# Mutations in a minibinder designed against a pyridoxamine 5'-phosphate oxidase family protein

The target is a pyridoxamine 5'-phosphate oxidase family protein from *Parenemella sanctibonifatiensis*, possibly a single domain of it. Its site spans helical, strand and loop segments and combines hydrophobic side chains with many acidic ones.

Target sequence: MSQTHTRAEESGRFEQLPADECWLLLEQSAVARLAYVLAGRLELLPVTFRTYEGDGVRGLVFRTAASTRLAGLVEPTDAVVELDELDPDTATGWSVVARVRTGPAPDGVELPQPWAPGQRDVCIGLQVTSISGRIVSAPQQS

Starting binder sequence: GLVERIKKRLSKSPPSDKQEIVQAIILAREFKENGYTDEEADEALDELVEFRKENQGASEKQLEEFKEKVKEKFNQ

Co-folded model of the target and the binder:
């Protein structure tokens, strides 16, 4: 063996995903983790969402009840969305992180169906300002 | 590009499986890194879809064997 692999090469491969591949994964997804700060408190919780695209912008939309803290995100603020999944059968995984600006949902976007019963009449839009992702796969043998 | 090619193949009959998307991306990148044409990578994507239908729960080893078989076909 003319080339000796280092110990770092024995770990899995980490490859960045370009934005269009990140969006492909988001478009096939229904639930993301949303992290935000509201009234000085850091919050993290799952939301069901749909993607949208229009007028040169791309983002996510979700619904919530007017009584929730999430409804306060109609006031613009910075937040982060994260999704991931691991497939143990193929030893692969992926993650996508998007930085977003919150606000009211744009007019005319298709809204997600709620998973929980109850009225969810506040529609929040998450305009994506940056997106990045990674794929993890098994080390390749040369 | 690649996203559009993947969408075309997956829109036929998901069960939408995000791991199918990931495996398709990995496959296409490996083939292009090894000098195969876009057309050859597209044919490999078609074969991946059929392989997954026939081999649900395929192990990492089985997937690597599949990739090598496809490469052998293109190197004849």
């Amino acid at each position: 063996m003319s080339q000796t692999h280092t110990r770092a090469e024995e770990s899995g491969r980490f490859e960045q995903l370009p934005a269009d591949e990140c969006w492909l994964l988001l478009e096939q997804s229904a639930v993301a983790r949303l992290a935000y700060v509201l009234a000085g408190r850091l919050e993290l919780l799952p939301v069901t969402f749909r993607t949208y695209e229009g007028d040169g912008v791309r983002g996510l939309v979700f619904r919530t009840a007017a009584s929730t803290r999430l409804a306060g995100l109609v006031e613009p603020t910075d937040a982060v969305v994260e999704l991931d999944e691991l497939d143990p059968d193929t030893a692969t995984g992926w993650s996508v992180v998007a930085r977003v600006r919150t606000g009211p949902a744009p007019d005319g976007v298709e809204l997600p169906q709620p998973w929980a019963p109850g009225q969810r009449d506040v529609c929040i839009g998450l305009q994506v300002t940056s997106i990045s992702g990674r794929i993890v796969s098994a080390p390749q043998q040369s | 590009g690649l996203v559009e090619r993947i969408k075309k193949r997956l829109s036929k009959s998901p069960p939408s499986d995000k791991q199918e998307i990931v495996q398709a991306i990995i496959l296409a990148r490996e083939f292009k890194e090894n000098g195969y044409t876009d057309e050859e990578a597209d044919e490999a994507l078609d074969e991946l879809v059929e392989f997954r239908k026939e081999n649900q729960g395929a192990s990492e080893k089985q997937l690597e064997e599949f990739k090598e078989k496809v490469k052998e076909k293109f190197n004849q």

The 76-residue binder rests its first helix on target Leu24, sets its second against target Leu25, Trp94 and Ile135, and reaches the loop at target Asp89 with its fourth. Each candidate carries mutations to the template, the best binder so far. All structures and effects are computed, and none has been confirmed by experiment.

## Candidate 1

Once Ile21Gln and Glu60Ile are introduced, predicted binding becomes far weaker. In the template, binder Ile21 lies against target Leu24, Leu25 and Gln28, and binder Glu60 shares a backbone hydrogen bond with target Asp89. A polar amide may suit the leucines poorly, but the candidate cannot be placed reliably and neither mutation is isolated.

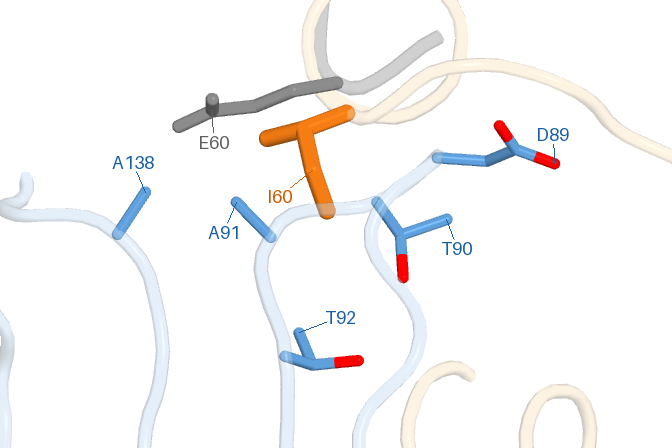
Glu60Ile overlaid on the template pose near target Asp89 and Thr90, with the old side chain gray, the new one orange and target residues blue. These views use one predicted model apiece and draw its polar contacts as dashes; the text follows the consensus of the predictions, so the two can differ.

## Candidate 2

The predicted outcome of Lys18Val with Arg29Met is a large loss of binding. Binder Lys18 forms a salt bridge with target Glu85, as binder Arg29 does with target Glu15 and Glu21. Neutral replacements cannot keep these pairings, although without a dependable pose their separate importance is unclear.

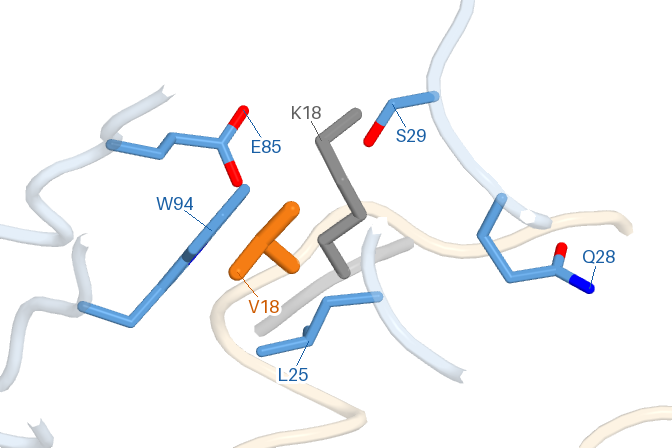
Lys18Val overlaid on the template pose near target Gln28, Glu85 and Trp94.

## Candidate 3

Predicted affinity after Ile26Ala is greatly reduced. Binder Ile26 rests against target Thr92 and Ile135, which a methyl group is probably too short to reach. No convincing complex emerges.

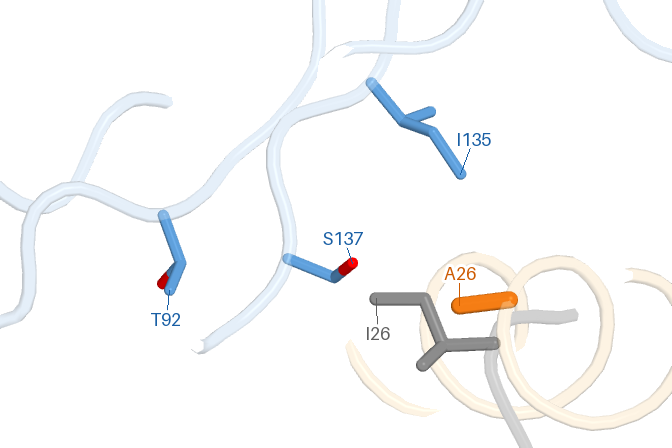
Ile26Ala with target Thr92, Ile135 and Ser137.

## Candidate 4

The candidate assessed here combines Glu30Ser, Glu33Ile and Glu60Gln, and its modelled binding is weaker than the template's. Binder Glu30 only grazes target Gln140, binder Glu33 lies near the like charge of target Glu15, and binder Glu60 adjoins target Asp89. The new pose is uncertain, and the old contacts do not explain the loss.

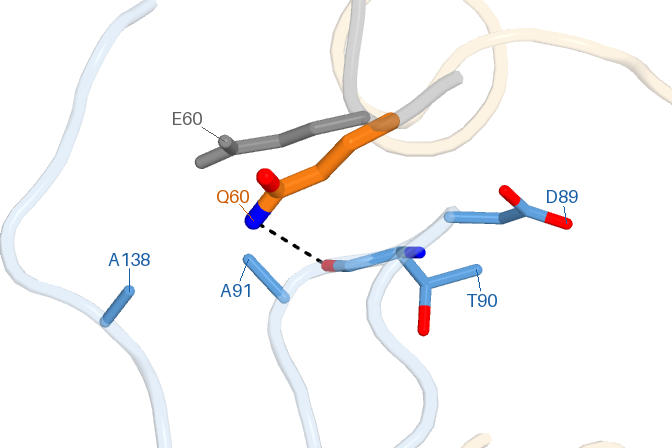
Glu60Gln with target Asp89, Thr90 and Ala138.

## Candidate 5

Glu60Gln alone yields a predicted affinity gain and enters the template. Binder Gln60 keeps the backbone hydrogen bond to target Asp89 and the contact with target Thr90, while losing touch with target Ala138. Removing a negative charge near an aspartate plausibly relieves repulsion. The preceding loss therefore seems to involve Glu30Ser, Glu33Ile or both.

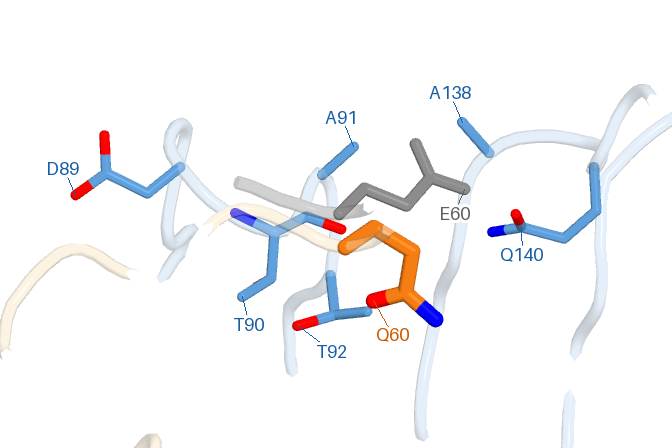
Glu60Gln with target Asp89, Thr90, Thr92 and Ala138.

## Candidate 6

Once Lys18Pro, Gln19Met and Gln23Tyr are introduced, the binder is predicted to bind more tightly, and all three are carried forward. Binder Pro18 still meets target Gln28, Ser29 and Trp94, but gives up the lysine's salt bridge to target Glu85, which thus appears dispensable here. Proline is generally well tolerated near the start of a helix, as in this position.

Binder Met19 trades hydrogen bonds to target Thr90 and Thr92 for broader packing across target Glu85, Asp87 and Thr92. Binder Tyr23 lies against both threonines and hydrogen bonds to target Asp87 and Thr90, whereas the glutamine bonded to target Thr92. The gain cannot be assigned to any one mutation.

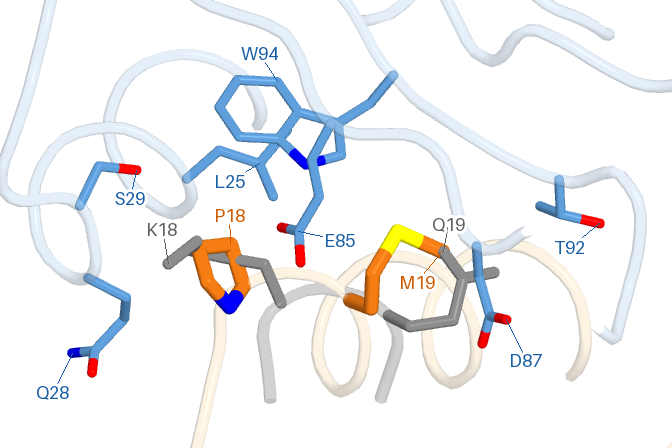
Lys18Pro and Gln19Met with target Gln28, Glu85, Asp87 and Trp94.

## Candidate 7

The computed outcome of Leu2Phe, Leu10Phe and Met19Phe is a severe loss of binding. In the first helix, binder Leu2 only brushes target Glu21, and binder Leu10 has no persistent target contact. The rings might disturb the binder's fold or fit poorly where the flexible methionine lay, but no trustworthy pose distinguishes these possibilities.

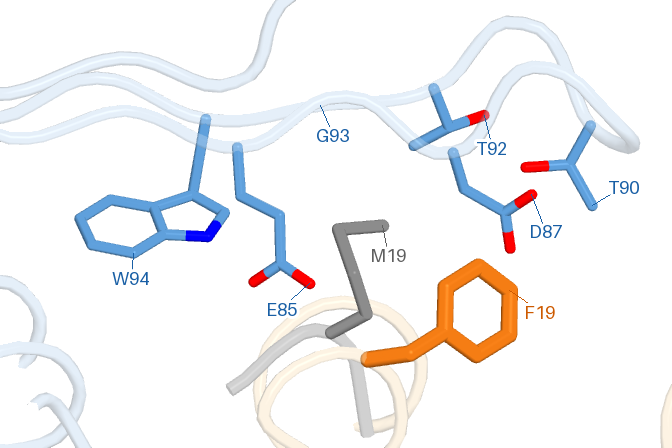
Met19Phe overlaid on the template pose near target Glu85, Asp87 and Thr92.

## Candidate 8

Expected affinity after Ile26Leu is improved, and this candidate becomes the template. Both isomers contact target Ile135, so the contacts alone do not explain the gain. Leucine's greater helix propensity or different branching may contribute.

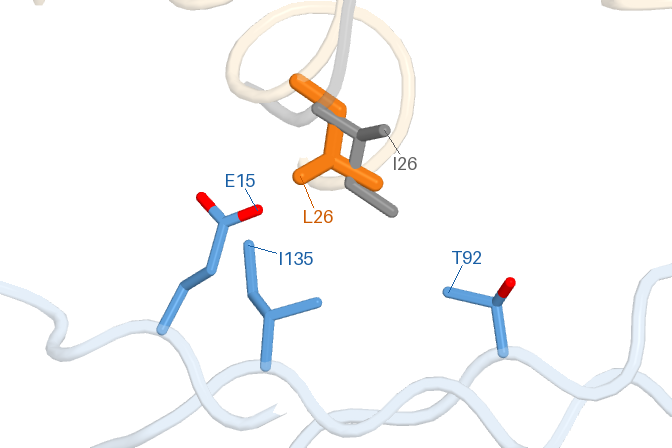
Ile26Leu with target Glu15, Thr92 and Ile135.

## Candidate 9

For Pro18Ala with Tyr23Phe, modelled binding is far weaker than the template's. Binder Ala18 retains target Trp94 but loses target Gln28. Binder Phe23 still lies against target Thr90 and Thr92, yet lacks the hydroxyl that bonded to target Asp87 and Thr90. The binder also shifts, and its Met19 loses a backbone hydrogen bond to target Glu85. Either mutation could be responsible.

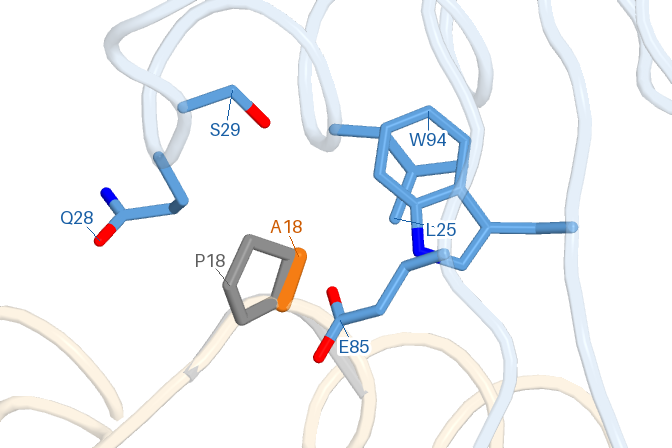
Pro18Ala with target Gln28, Glu85 and Trp94.

## Candidate 10

Ile21Val brings a large predicted affinity loss. Valine is only one carbon smaller, yet the binder can no longer be positioned reliably. The surface formed by target Leu24, Leu25 and Gln28 seems to require isoleucine's reach as well as its hydrophobicity.

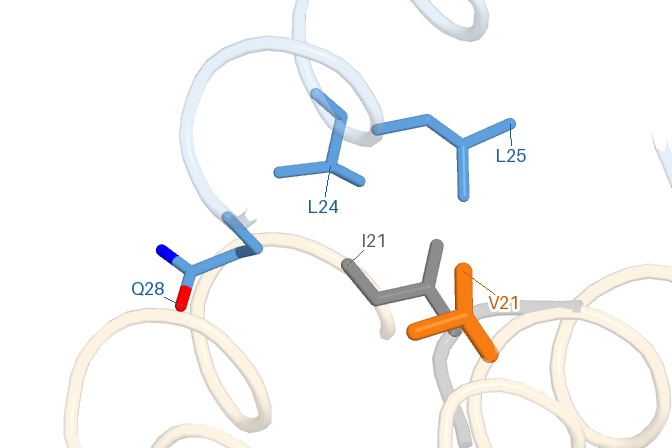
Ile21Val overlaid on the template pose near target Leu24, Leu25 and Gln28.

## Candidate 11

Once Ser16Thr and Ser59Thr are introduced, predicted binding becomes tighter, and both loop mutations join the template. Binder Thr16 makes a backbone hydrogen bond with target Gln28, where serine had no lasting contact. Binder Thr59, like its predecessor, only skims target Asp89 and Thr90, while binder Tyr23 gains packing against target Asp87. The branched side chains may steady the loops, though their contributions are not separated.

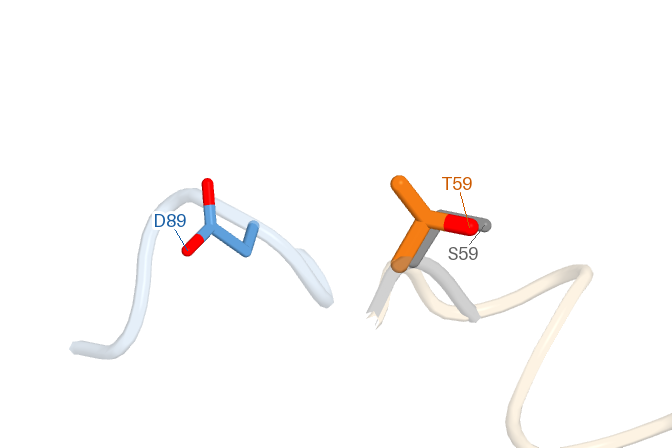
Ser59Thr with target Asp89.

## Candidate 12

The predicted outcome of Lys7Arg, Ile21Pro and Glu64Leu is a large loss of binding. Binder Arg7 preserves the salt bridge to target Glu27 but approaches the positive charge of target Arg58. Binder Pro21 loses target Leu24 and Leu25 and may distort the second helix, whose Pro18 also leaves target Gln28 and Trp94. Binder position 64 makes no consistent target contact before or after. The new proline is a plausible but unproven cause.

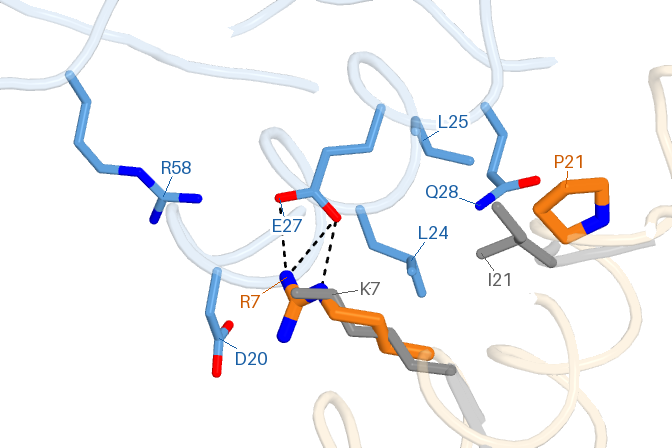
Lys7Arg and Ile21Pro with target Leu24, Leu25, Glu27 and Arg58.

## Candidate 13

Computed affinity after Val3Asp, Val22Phe and Thr59His is sharply reduced. Binder Val3 sits against target Asp20, Glu21 and Leu24, where aspartate would probably be repelled. Binder Val22 meets target Trp94 and Ile135, where phenylalanine may be too large, while binder Thr59 is peripheral. With no credible pose, these explanations remain tentative.

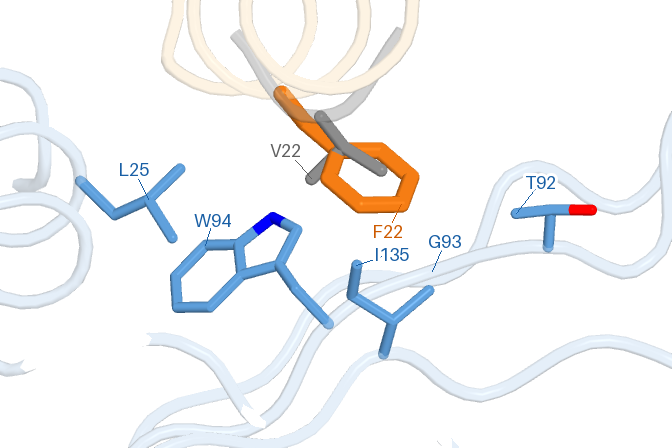
Val22Phe with target Leu25, Trp94 and Ile135.

## Candidate 14

The Leu2Lys candidate is predicted to bind far more weakly than the template. Its placement is unresolved, and the leucine's marginal contact with target Glu21 does not account for the result. A role in the binder's own packing is possible.

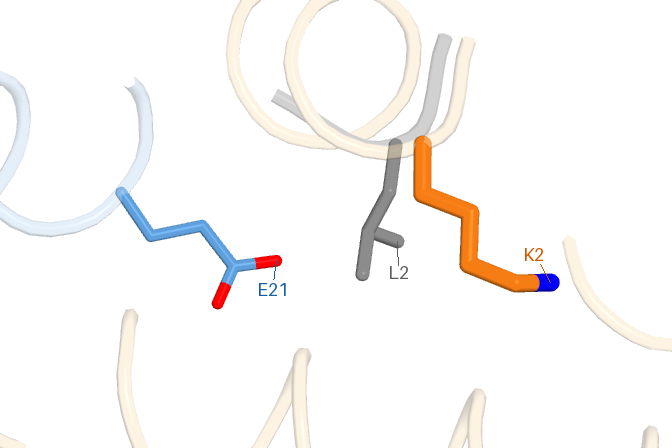
Leu2Lys with target Glu21.

## Candidate 15

Val3Ile gives a predicted affinity loss. Isoleucine keeps valine's contacts with target Asp20, Glu21 and Leu24, but binder Gln60 loses its backbone hydrogen bond to target Asp89. The added bulk may subtly alter how the binder is seated.

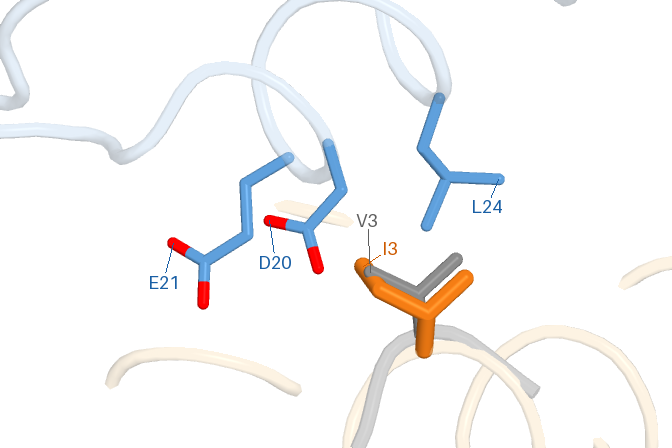
Val3Ile with target Asp20, Glu21 and Leu24.

## Candidate 16

Once Val3Ile, Pro18Lys and Val22Ile are introduced, expected binding becomes far weaker. Binder Lys18 and Ile22 both gain contact with target Leu25. However, binder Ile3 leaves target Leu24, and binder Tyr23 and Ile25 lose packing against target Asp87 and Ile135, respectively. The larger side chains may collectively disrupt a close fit.

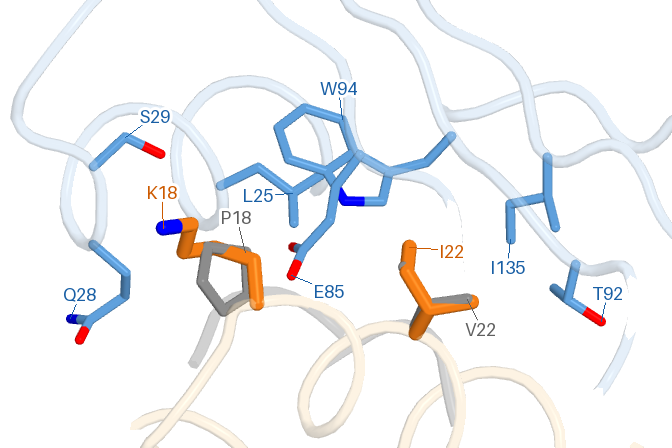
Pro18Lys and Val22Ile with target Leu25, Glu85, Trp94 and Ile135.

## Candidate 17

The modelled outcome of Leu26Trp is a large loss of binding. No well-defined complex is obtained, and the indole is probably too bulky for leucine's place against target Ile135. Together with the alanine result, this suggests a preference for intermediate size.

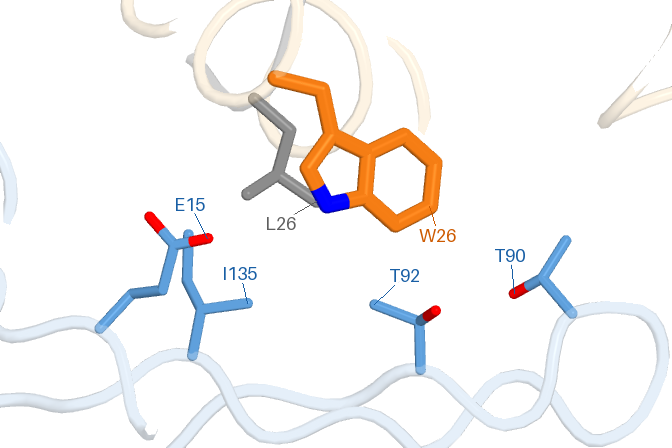
Leu26Trp overlaid on the template pose near target Thr92 and Ile135.

## The resulting design and the target's preferences

The best design is candidate 11, whose predicted binding is far stronger than that of the starting binder. It carries Ser16Thr, Lys18Pro, Gln19Met, Gln23Tyr, Ile26Leu, Ser59Thr and Glu60Gln, and its interface is modelled with confidence.

Final binder sequence: GLVERIKKRLSKSPPTDPMEIVYAILLAREFKENGYTDEEADEALDELVEFRKENQGATQKQLEEFKEKVKEKFNQ

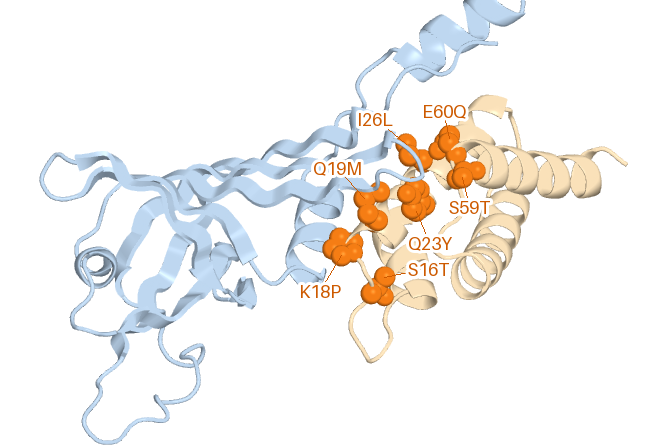
The final complex, with the target pale blue, the binder pale orange and side chains that differ from the start as orange spheres.

The predictions favor closely sized aliphatic residues on the binder's second helix: Ile21 against target Leu24 and Leu25, Val22 against target Trp94, and Leu26 against target Ile135. Around them, binder Pro18, Met19 and Tyr23 are favored as a group, with the tyrosine bonding to target Asp87 and Thr90. Binder Val3 and Ile6 cover target Leu24, binder Lys7 pairs with target Glu27, and binder Arg29 with target Glu15 and Glu21. At the binder's edges, neutral Gln60 and the pair Thr16 and Thr59 are preferred.

The predictions argue against shortening binder Ile21, enlarging binder Val3, replacing binder Leu2 with lysine, or placing a very small or very large residue at binder position 26. Less certainly, because the evidence comes from combined mutations, they also discourage extra bulk at binder position 22, an acid at position 3 and removal of the hydroxyl at position 23.